# Editing a nanobody against a Corynebacterium ABC transporter ATPase

The target is the ATPase component of a Corynebacterium ABC transporter, possibly just one domain of it.

Target sequence: MVPDAAWRAQFGLDPEEHPLDLSQRELRLAQFAAELASEPAVLLVDEPDVGLDLAGRVLFHRGLAEFLRRGGALLLSCHDEGFVAEVREYAVVQEYRMENVITW

Starting nanobody, numbered sequentially along the chain: QVQLVESGGGLVQAGGSLRLSCVVSGSVSGIYPLGWYRQAPGKQRELVAAIFSPSSTEYVDSVKGRFTISKDNAKKTVYLQMNSLKPEDTADYFCNLGLYSGGYRDVWGQGTQVTVSS

Predicted complex (target, then binder):
């Protein structure tokens, strides 16, 4: 089990920093740390790089890679083929094309 | 053990060019994403360029169009081509990667100094 504090440390988040003082990148990474700490069997990620600057995107990929290395599974909903290609650098990806299947 | 060794820094006049190299040694898998960072005196270390895959590179606005990050997998080397250098580019430059085969780690080299004279 990797606790929230350990994921936050990996993302360089200061545990003593007040939430109102966090940058947008820090808030997104803190949310991501909480999701990872819940230890889902399958991590659901929808359009993952929205709201991250470049430094945050680096850390986000490193978090995904570590989660997968620990035996996690990832279900990614992403129309950005570039992001999928980036994930392929550290994971085996099975792609499924879904046309007019999900309309929520 | 993984080591990163930066090289290629030096003194250059404004408008000049330098090519930095980051050689990755040791047993490592999955060196993406890799970033080039810089730290000017009295400032925090900042990311300037990242490579996420052979076809995915990104840059901060202050260096976009002037810097190019690339990788040679055969040589286990990542490059930063810096053109049209400005005095504000003066800094220590560091490469950084995370290790996937032994778990996540921040791996940093010793850095290489770039000085751009006006």
């Amino acid at each position: 089990m990797v606790p929230d504090a350990a994921w936050r440390a990996q993302f360089g988040l200061d545990p003593e920093e007040h939430p109102l003082d966090l940058s947008q990148r820090e808030l997104r990474l803190a949310q991501f740390a909480a999701e990872l700490a819940s230890e889902p069997a399958v991590l659901l990620v929808d359009e993952p790089d929205v709201g991250l600057d470049l430094a945050g995107r680096v850390l986000f990929h490193r978090g995904l890679a570590e989660f997968l290395r620990r035996g996690g599974a990832l279900l990614l909903s992403c129309h950005d083929e570039g992001f999928v290609a980036e994930v392929r650098e550290y994971a085996v990806v099975q792609e499924y094309r879904m046309e007019n299947v999900i309309t929520w | 053990q993984v080591q990163l060794v930066e090289s290629g820094g030096g003194l250059v006049q404004a408008g000049g060019s330098l090519r930095l190299s980051c050689v990755v040694s040791g047993s490592v898998s999955g060196i993406y994403p890799l970033g080039w960072y810089r730290q000017a005196p009295g400032k925090q270390r900042e990311l300037v360029a990242a490579i996420f895959s052979p076809s995915s590179t990104e840059y901060v606005d202050s260096v976009k169009g002037r810097f190019t990050i690339s990788k040679d997998n055969a040589k286990k080397t990542v490059y930063l081509q810096m053109n049209s250098l400005k005095p504000e580019d003066t800094a220590d430059y560091f490469c950084n990667l995370g290790l996937y085969s032994g778990g996540y780690r921040d791996v940093w080299g010793q850095g290489t100094q770039v000085t751009v004279s006006s």

However plausible they look, the structures and binding effects described here were computed, not measured.

## F52D + Y104Q

In the binder's CDR2, F52 lay against the target's L54, R57, V58, H61 and E86. Y104, in CDR3, touched the target's Q10 and E66 and made a backbone hydrogen bond to E66.

The variant was predicted to bind far worse than the starting design, and it had no reliable pose. Aspartate would put a charge beside greasy L54 and V58 and acidic E86, a plausible problem, though the loss of Y104's ring may also have mattered.

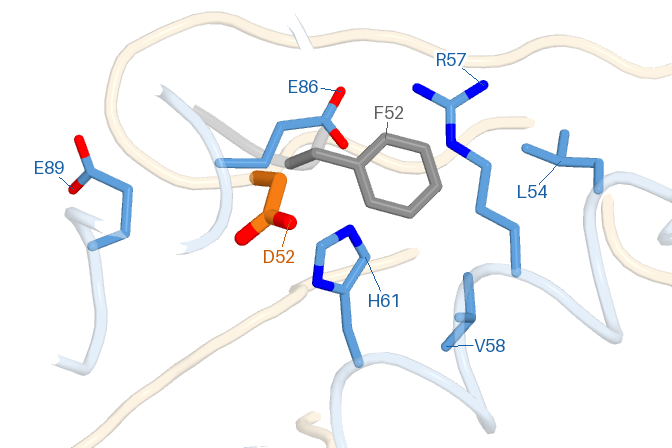
F52D laid onto the starting pose near L54, R57, V58, H61 and E86, with the old side chain gray, the new one orange and target residues blue. In every panel, a dashed line is a polar contact in that particular model; the text follows the consensus of the predictions, so the two can differ.

## S53Q + G98D

The binder's S53, in CDR2, rested against the target's E86 and E89, while G98 in CDR3 only grazed the target's R62.

This pair also ranked much lower, with no convincing placement on the target. Both edits added bulk, and replacing glycine restricts a backbone, so crowding or a distorted loop could be responsible.

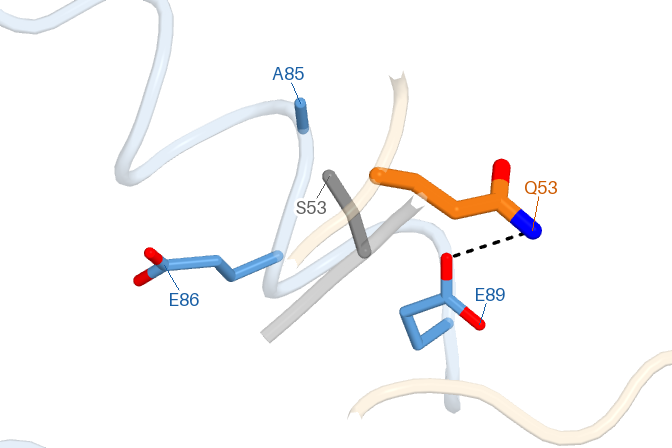
S53Q beside the target's A85, E86 and E89.

## N96D + L97V

Both positions sit in CDR3. N96 hydrogen-bonded to the target's R62 through its backbone and side chain, whereas L97 hardly reached that arginine.

The modelled interaction got stronger, and the variant became the working design. D96 kept the backbone bond and formed a salt bridge with R62, while V97 stayed marginal. The binder's P54 picked up the target's E89 and Y100 met R62, although A50 left L54. The new charge pair is the likeliest explanation, but neither edit was tried alone.

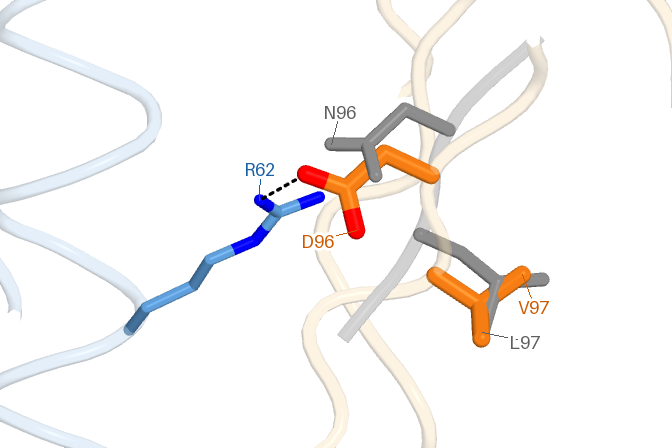
N96D and L97V with the target's R62.

## Y32H + F52H

Y32, in CDR1, leaned on the target's E89, and F52 covered the patch around L54, V58 and H61.

With histidine at both positions, the modelled interface deteriorated sharply and no dependable pose emerged. A smaller, more polar ring probably makes a poor cover for that partly hydrophobic patch, though Y32H could share the blame.

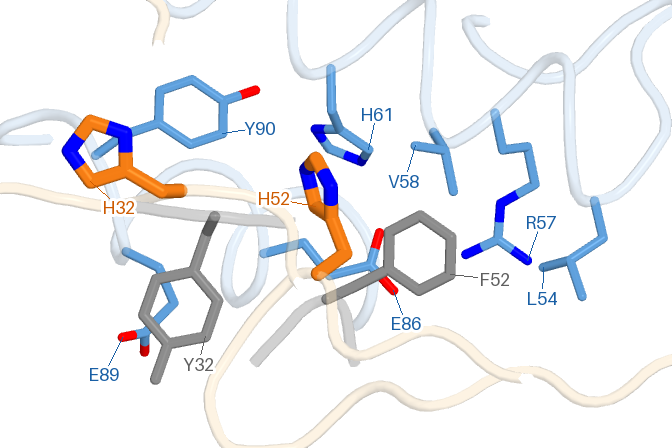
F52H and Y32H overlaid on the working design's pose, near the target's L54, V58, H61, E86 and E89.

## Y59E + Y100F

Y59 in CDR2 merely brushed the target's L54. By now Y100, in CDR3, lay against the target's R62 and E66.

The variant was predicted to bind better, so both edits were carried forward. E59 remained peripheral, while F100 settled against Q10 and E66. The binder's framework residue Y37 gained a hydrogen bond to R62 and A50 returned to L54, but P33 lost its backbone bond to R62. Shedding the hydroxyl may have let the ring at 100 find a better seat, although a contribution from Y59E cannot be excluded.

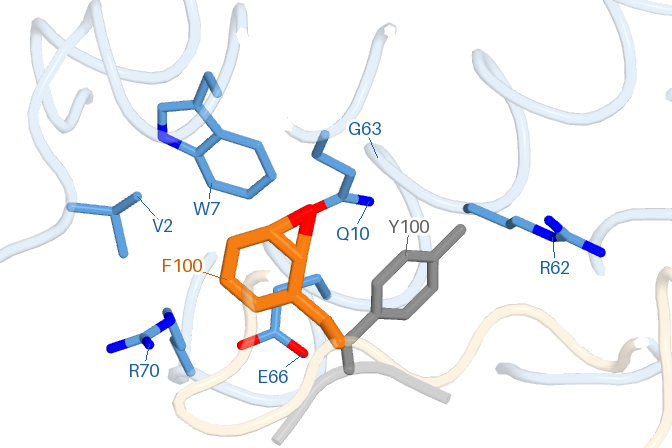
Y100F among the target's V2, W7, Q10, R62 and E66.

## P33A + F100M

P33 in CDR1 nestled against the target's V58, H61 and R62, and F100 touched Q10 and E66.

Predicted binding became much worse, and the pose was uncertain. Each edit traded a rigid ring for something smaller or floppier, which could have cost both fit and loop shape.

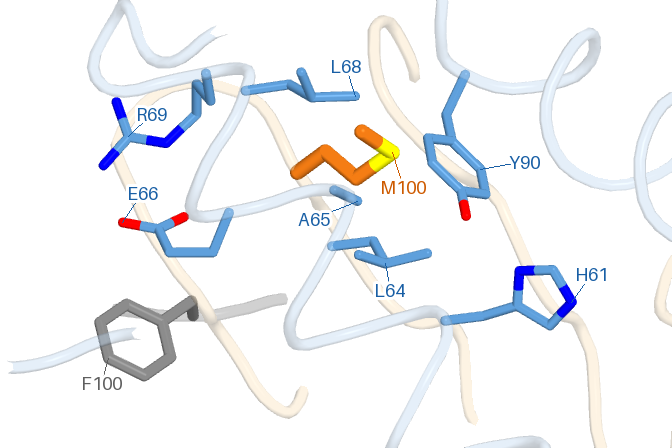
F100M overlaid on the working design's pose, near the target's H61, A65, E66, R69 and Y90.

## F52V + S53K

These CDR2 neighbours served adjacent surfaces of the target: F52 the patch from L54 to H61 along with E86, and S53 the nearby E89.

The variant ranked far lower and could not be placed with confidence. Lysine might seem a good partner for the glutamates, but any benefit was outweighed, perhaps because valine is too short to replace a phenyl ring.

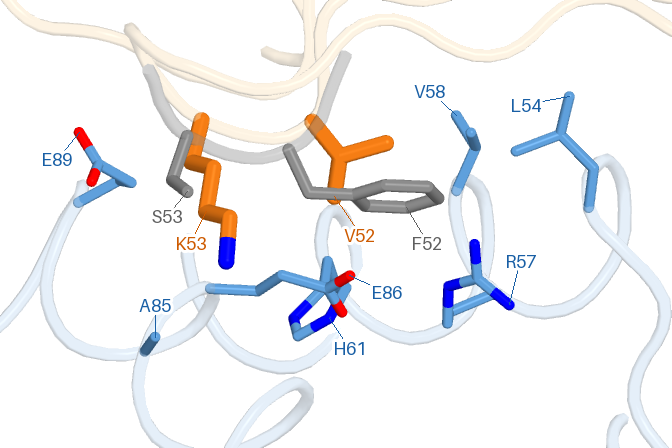
F52V and S53K near the target's L54, V58, H61, E86 and E89.

## A50N + D96K

A50 in CDR2 touched the target's L54, and D96 held R62 with a salt bridge and a backbone hydrogen bond.

The modelled interaction got far weaker, leaving no trustworthy pose. Lysine would be expected to repel R62, and asparagine brought a polar group up to a leucine. Either could have done the damage.

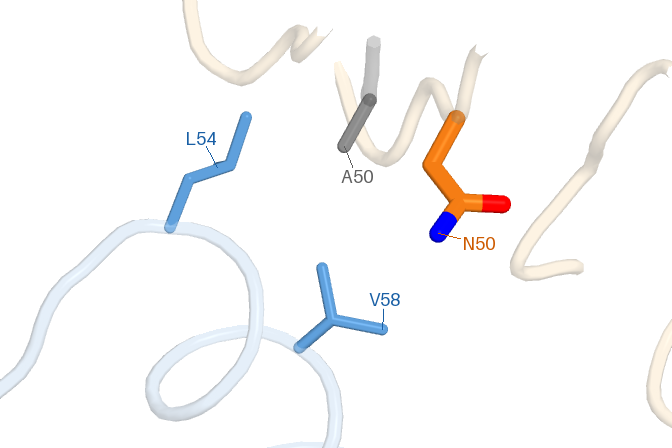
A50N beside the target's L54 and V58.

## Y32F

This edit removed the hydroxyl from the CDR1 tyrosine that rested on the target's E89.

Predicted binding was essentially unchanged, and the working design kept Y32. F32 still touched E89, suggesting that the hydroxyl was dispensable. The hydrogen bond from the binder's Y37 to R62 disappeared at no evident cost.

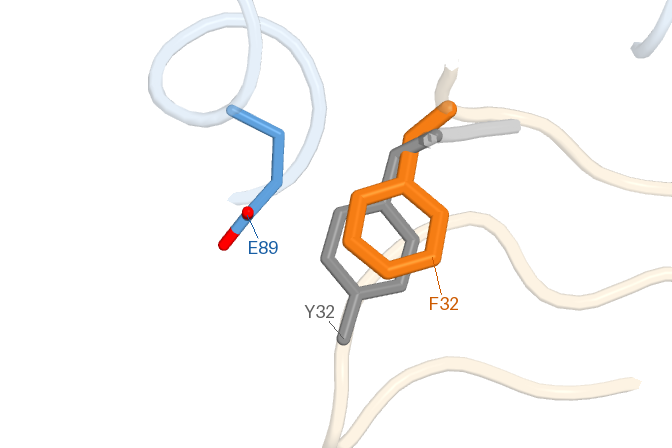
Y32F next to the target's E89.

## E58D

The binder's E58, in CDR2, contacted the target's L54 and formed a salt bridge with R57.

The variant ranked about level with the working design and was not adopted. The shorter D58 still touched L54 but lost the salt bridge, and Y37's bond to R62 vanished again. Apparently neither polar link was contributing much.

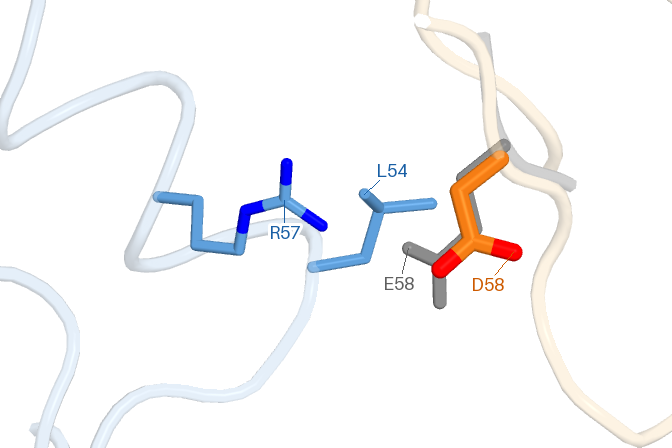
E58D with the target's L54 and R57.

## V97F

V97, in CDR3, had only a glancing contact with the target's R62.

The modelled interface improved, and F97 joined the working design. The new ring itself scarcely touched R62, but the binder's P33 regained its backbone bond to that arginine. F100 also added contact with the target's A6 and a backbone hydrogen bond to Q10. The benefit therefore looks indirect, perhaps from the larger side chain propping CDR3 in a better shape.

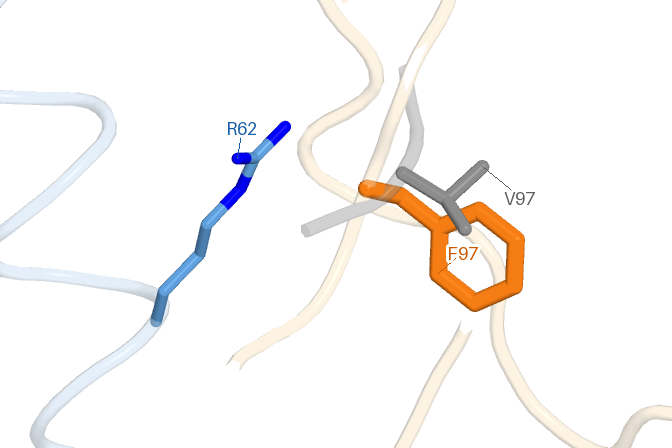
V97F near the target's R62.

## A50G

The edit took away the methyl group with which A50, in CDR2, met the target's L54.

The variant was predicted to bind much worse. G50 was left almost out of reach of L54, while the binder's P33 lost its bond to R62, L99 left R62 and F100 left W7. New contacts, including a salt bridge from the binder's D106 to R62, did not compensate. Glycine probably opened a gap and loosened the backbone.

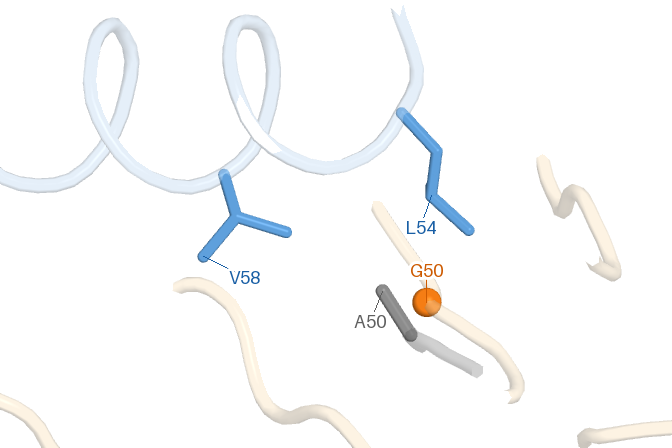
A50G beside the target's L54 and V58.

## F100R

In the working design, F100 spread across the target's V2, A6, W7, Q10 and E66, with a backbone hydrogen bond to Q10.

Arginine made the modelled interaction weaker. Despite the nearby acidic E66, R100 held no stable contact with the target. This partly hydrophobic site seems to suit a neutral ring more than a flexible, charged chain.

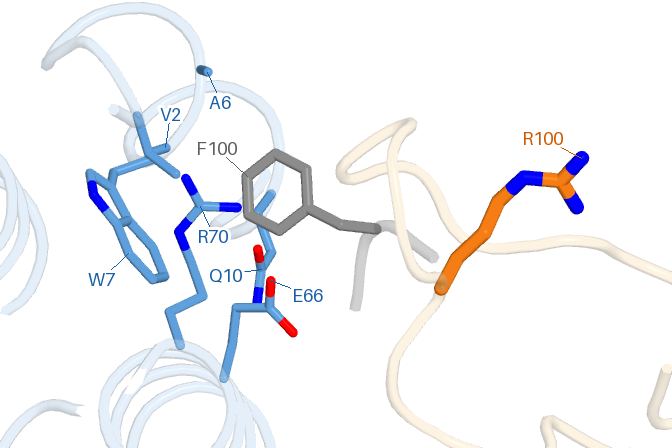
F100R near the target's V2, A6, W7, Q10 and E66.

## Y32R + P33V

In CDR1, Y32 touched the target's E89, while P33 lay against V58, H61 and R62 and made a backbone bond to R62.

The pair ranked far lower. R32 moved to the target's A65 and Y90 instead of pairing with E89. V33 kept V58, H61 and the backbone bond but no longer nestled against R62. In CDR3, D96 lost its backbone bond to R62, L99 left R62 and F100 left V2. Altering CDR1 may thus have unsettled the neighbouring loop.

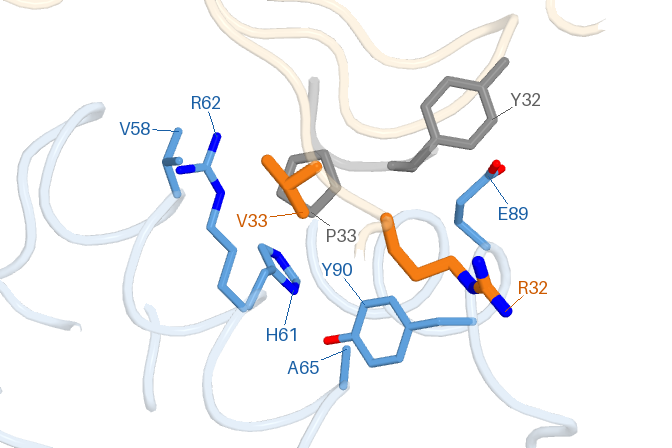
P33V and Y32R with the target's V58, H61, R62, A65, E89 and Y90.

## P33L + F100R

This variant changed both the CDR1 proline on the target's V58, H61 and R62 and the CDR3 ring on the patch around W7 and Q10.

The modelled interface deteriorated greatly, and the pose shifted. L33 kept the proline's neighbours but lost the backbone bond to R62, as did D96. R100 instead hydrogen-bonded to the backbone of the target's E89. Because F100R alone had cost less, P33L probably added harm of its own.

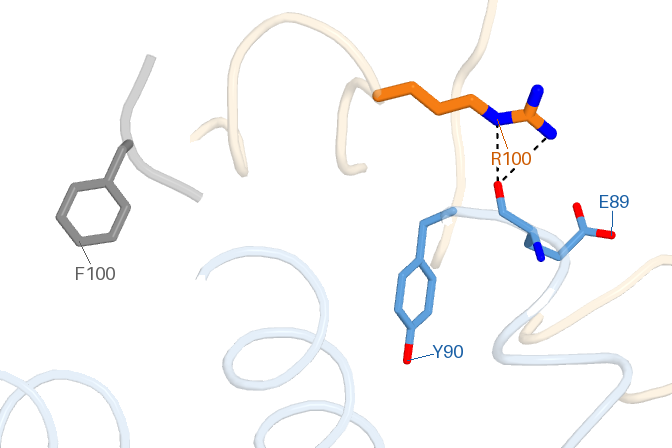
F100R near the target's E89 and Y90, with the earlier binder laid onto the new pose.

## F52L

Here a single edit swapped the CDR2 ring spanning the target's L54, R57, V58, H61 and E86 for another hydrophobic side chain.

Even so, the variant was predicted to bind far worse. L52 kept R57, V58 and E86 but lost L54 and H61, and the binder's D96 and L99 lost contacts with R62. Hydrophobicity alone appears insufficient here: the breadth of the phenyl ring probably matters too.

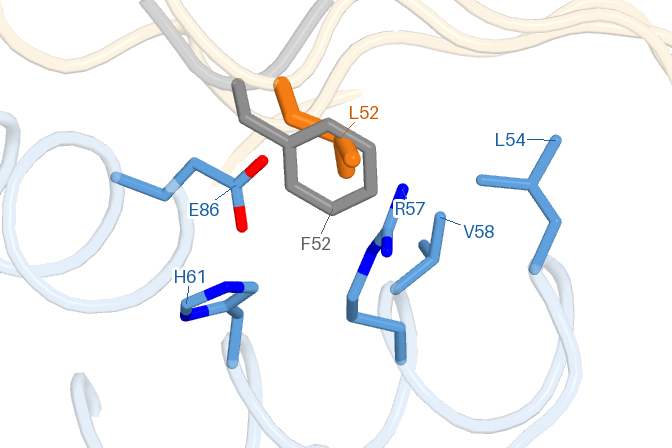
F52L among the target's L54, R57, V58, H61 and E86.

## P33R + F97L

P33 sat against the target's V58, H61 and R62, whereas F97 only skimmed R62.

The modelled interaction weakened drastically, with no credible pose. Arginine at 33 would put bulk and positive charge beside R62, and restoring leucine at 97 may have removed support from CDR3.

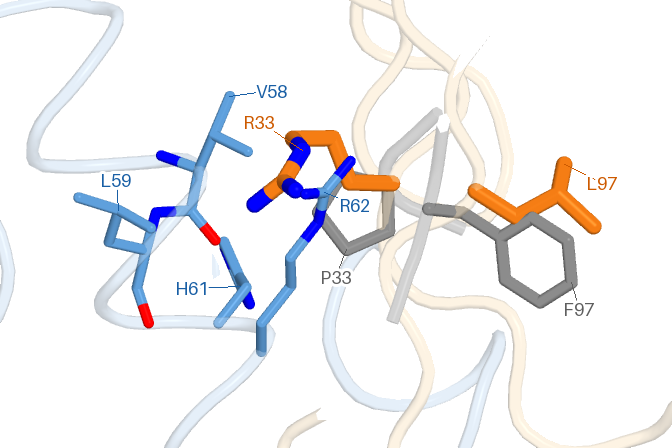
P33R and F97L overlaid on the working design's pose, near the target's V58, L59, H61 and R62.

## Y32D + F52S

The rings replaced here were Y32, on the target's E89, and F52, on the patch around V58 and H61.

The variant ranked much lower, and its placement was unresolved. Aspartate would face a like charge at E89, while serine would leave the patch largely uncovered.

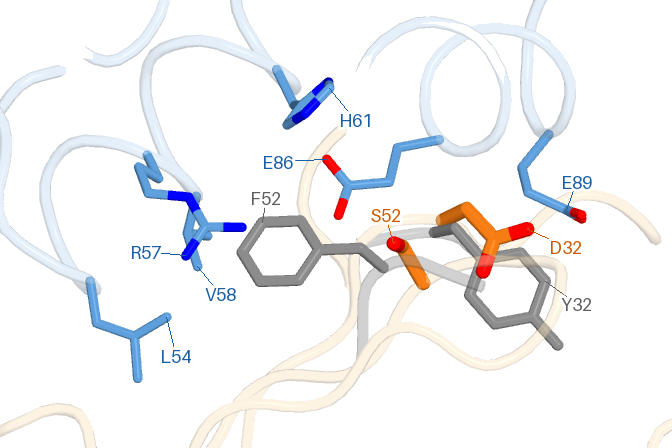
F52S and Y32D overlaid on the working design's pose, near the target's L54, V58, H61, E86 and E89.

## What this target wants from a binder

The best design came from the V97F variant and differed from the start by Y59E + N96D + L97F + Y100F. It was predicted to bind far better than the starting nanobody, with moderate confidence in the modelled interface.

Final sequence: QVQLVESGGGLVQAGGSLRLSCVVSGSVSGIYPLGWYRQAPGKQRELVAAIFSPSSTEEVDSVKGRFTISKDNAKKTVYLQMNSLKPEDTADYFCDFGLFSGGYRDVWGQGTQVTVSS

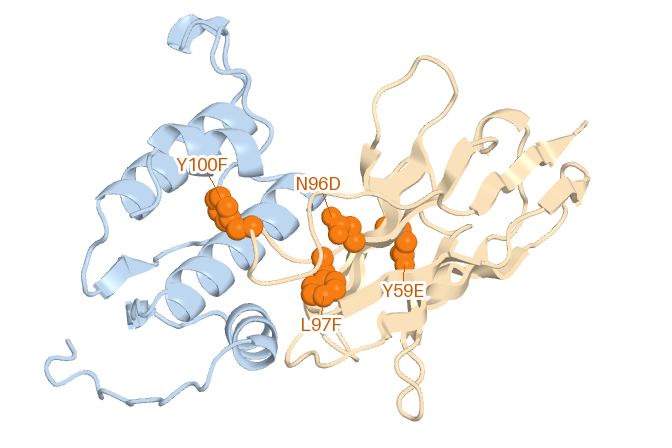
The whole final complex, with the target pale blue, the binder pale orange and the side chains that differ from the start as orange spheres.

The predictions favor close, mostly nonpolar cover for the target helix running from L54 to R62. On the binder, that means phenylalanine at 52, alanine at 50 and probably proline at 33, although proline was only replaced alongside other edits. Framework L47 also covered the target's L54 and A55 but was never varied.

Around the target's R62, the predictions favor backbone hydrogen bonds from binder positions 33 and 96, with aspartate at 96, though its salt bridge was not evident in the final model. They also favor phenylalanine at 100 for the patch around the target's W7 and Q10, and at 97, apparently as loop support.

The binder's Y32 hydroxyl and E58 salt bridge seemed optional. What the predictions discourage is shrinking 50 or 52, putting arginine at 100 and, less certainly, enlarging 53 or placing positive charges beside the target's R62.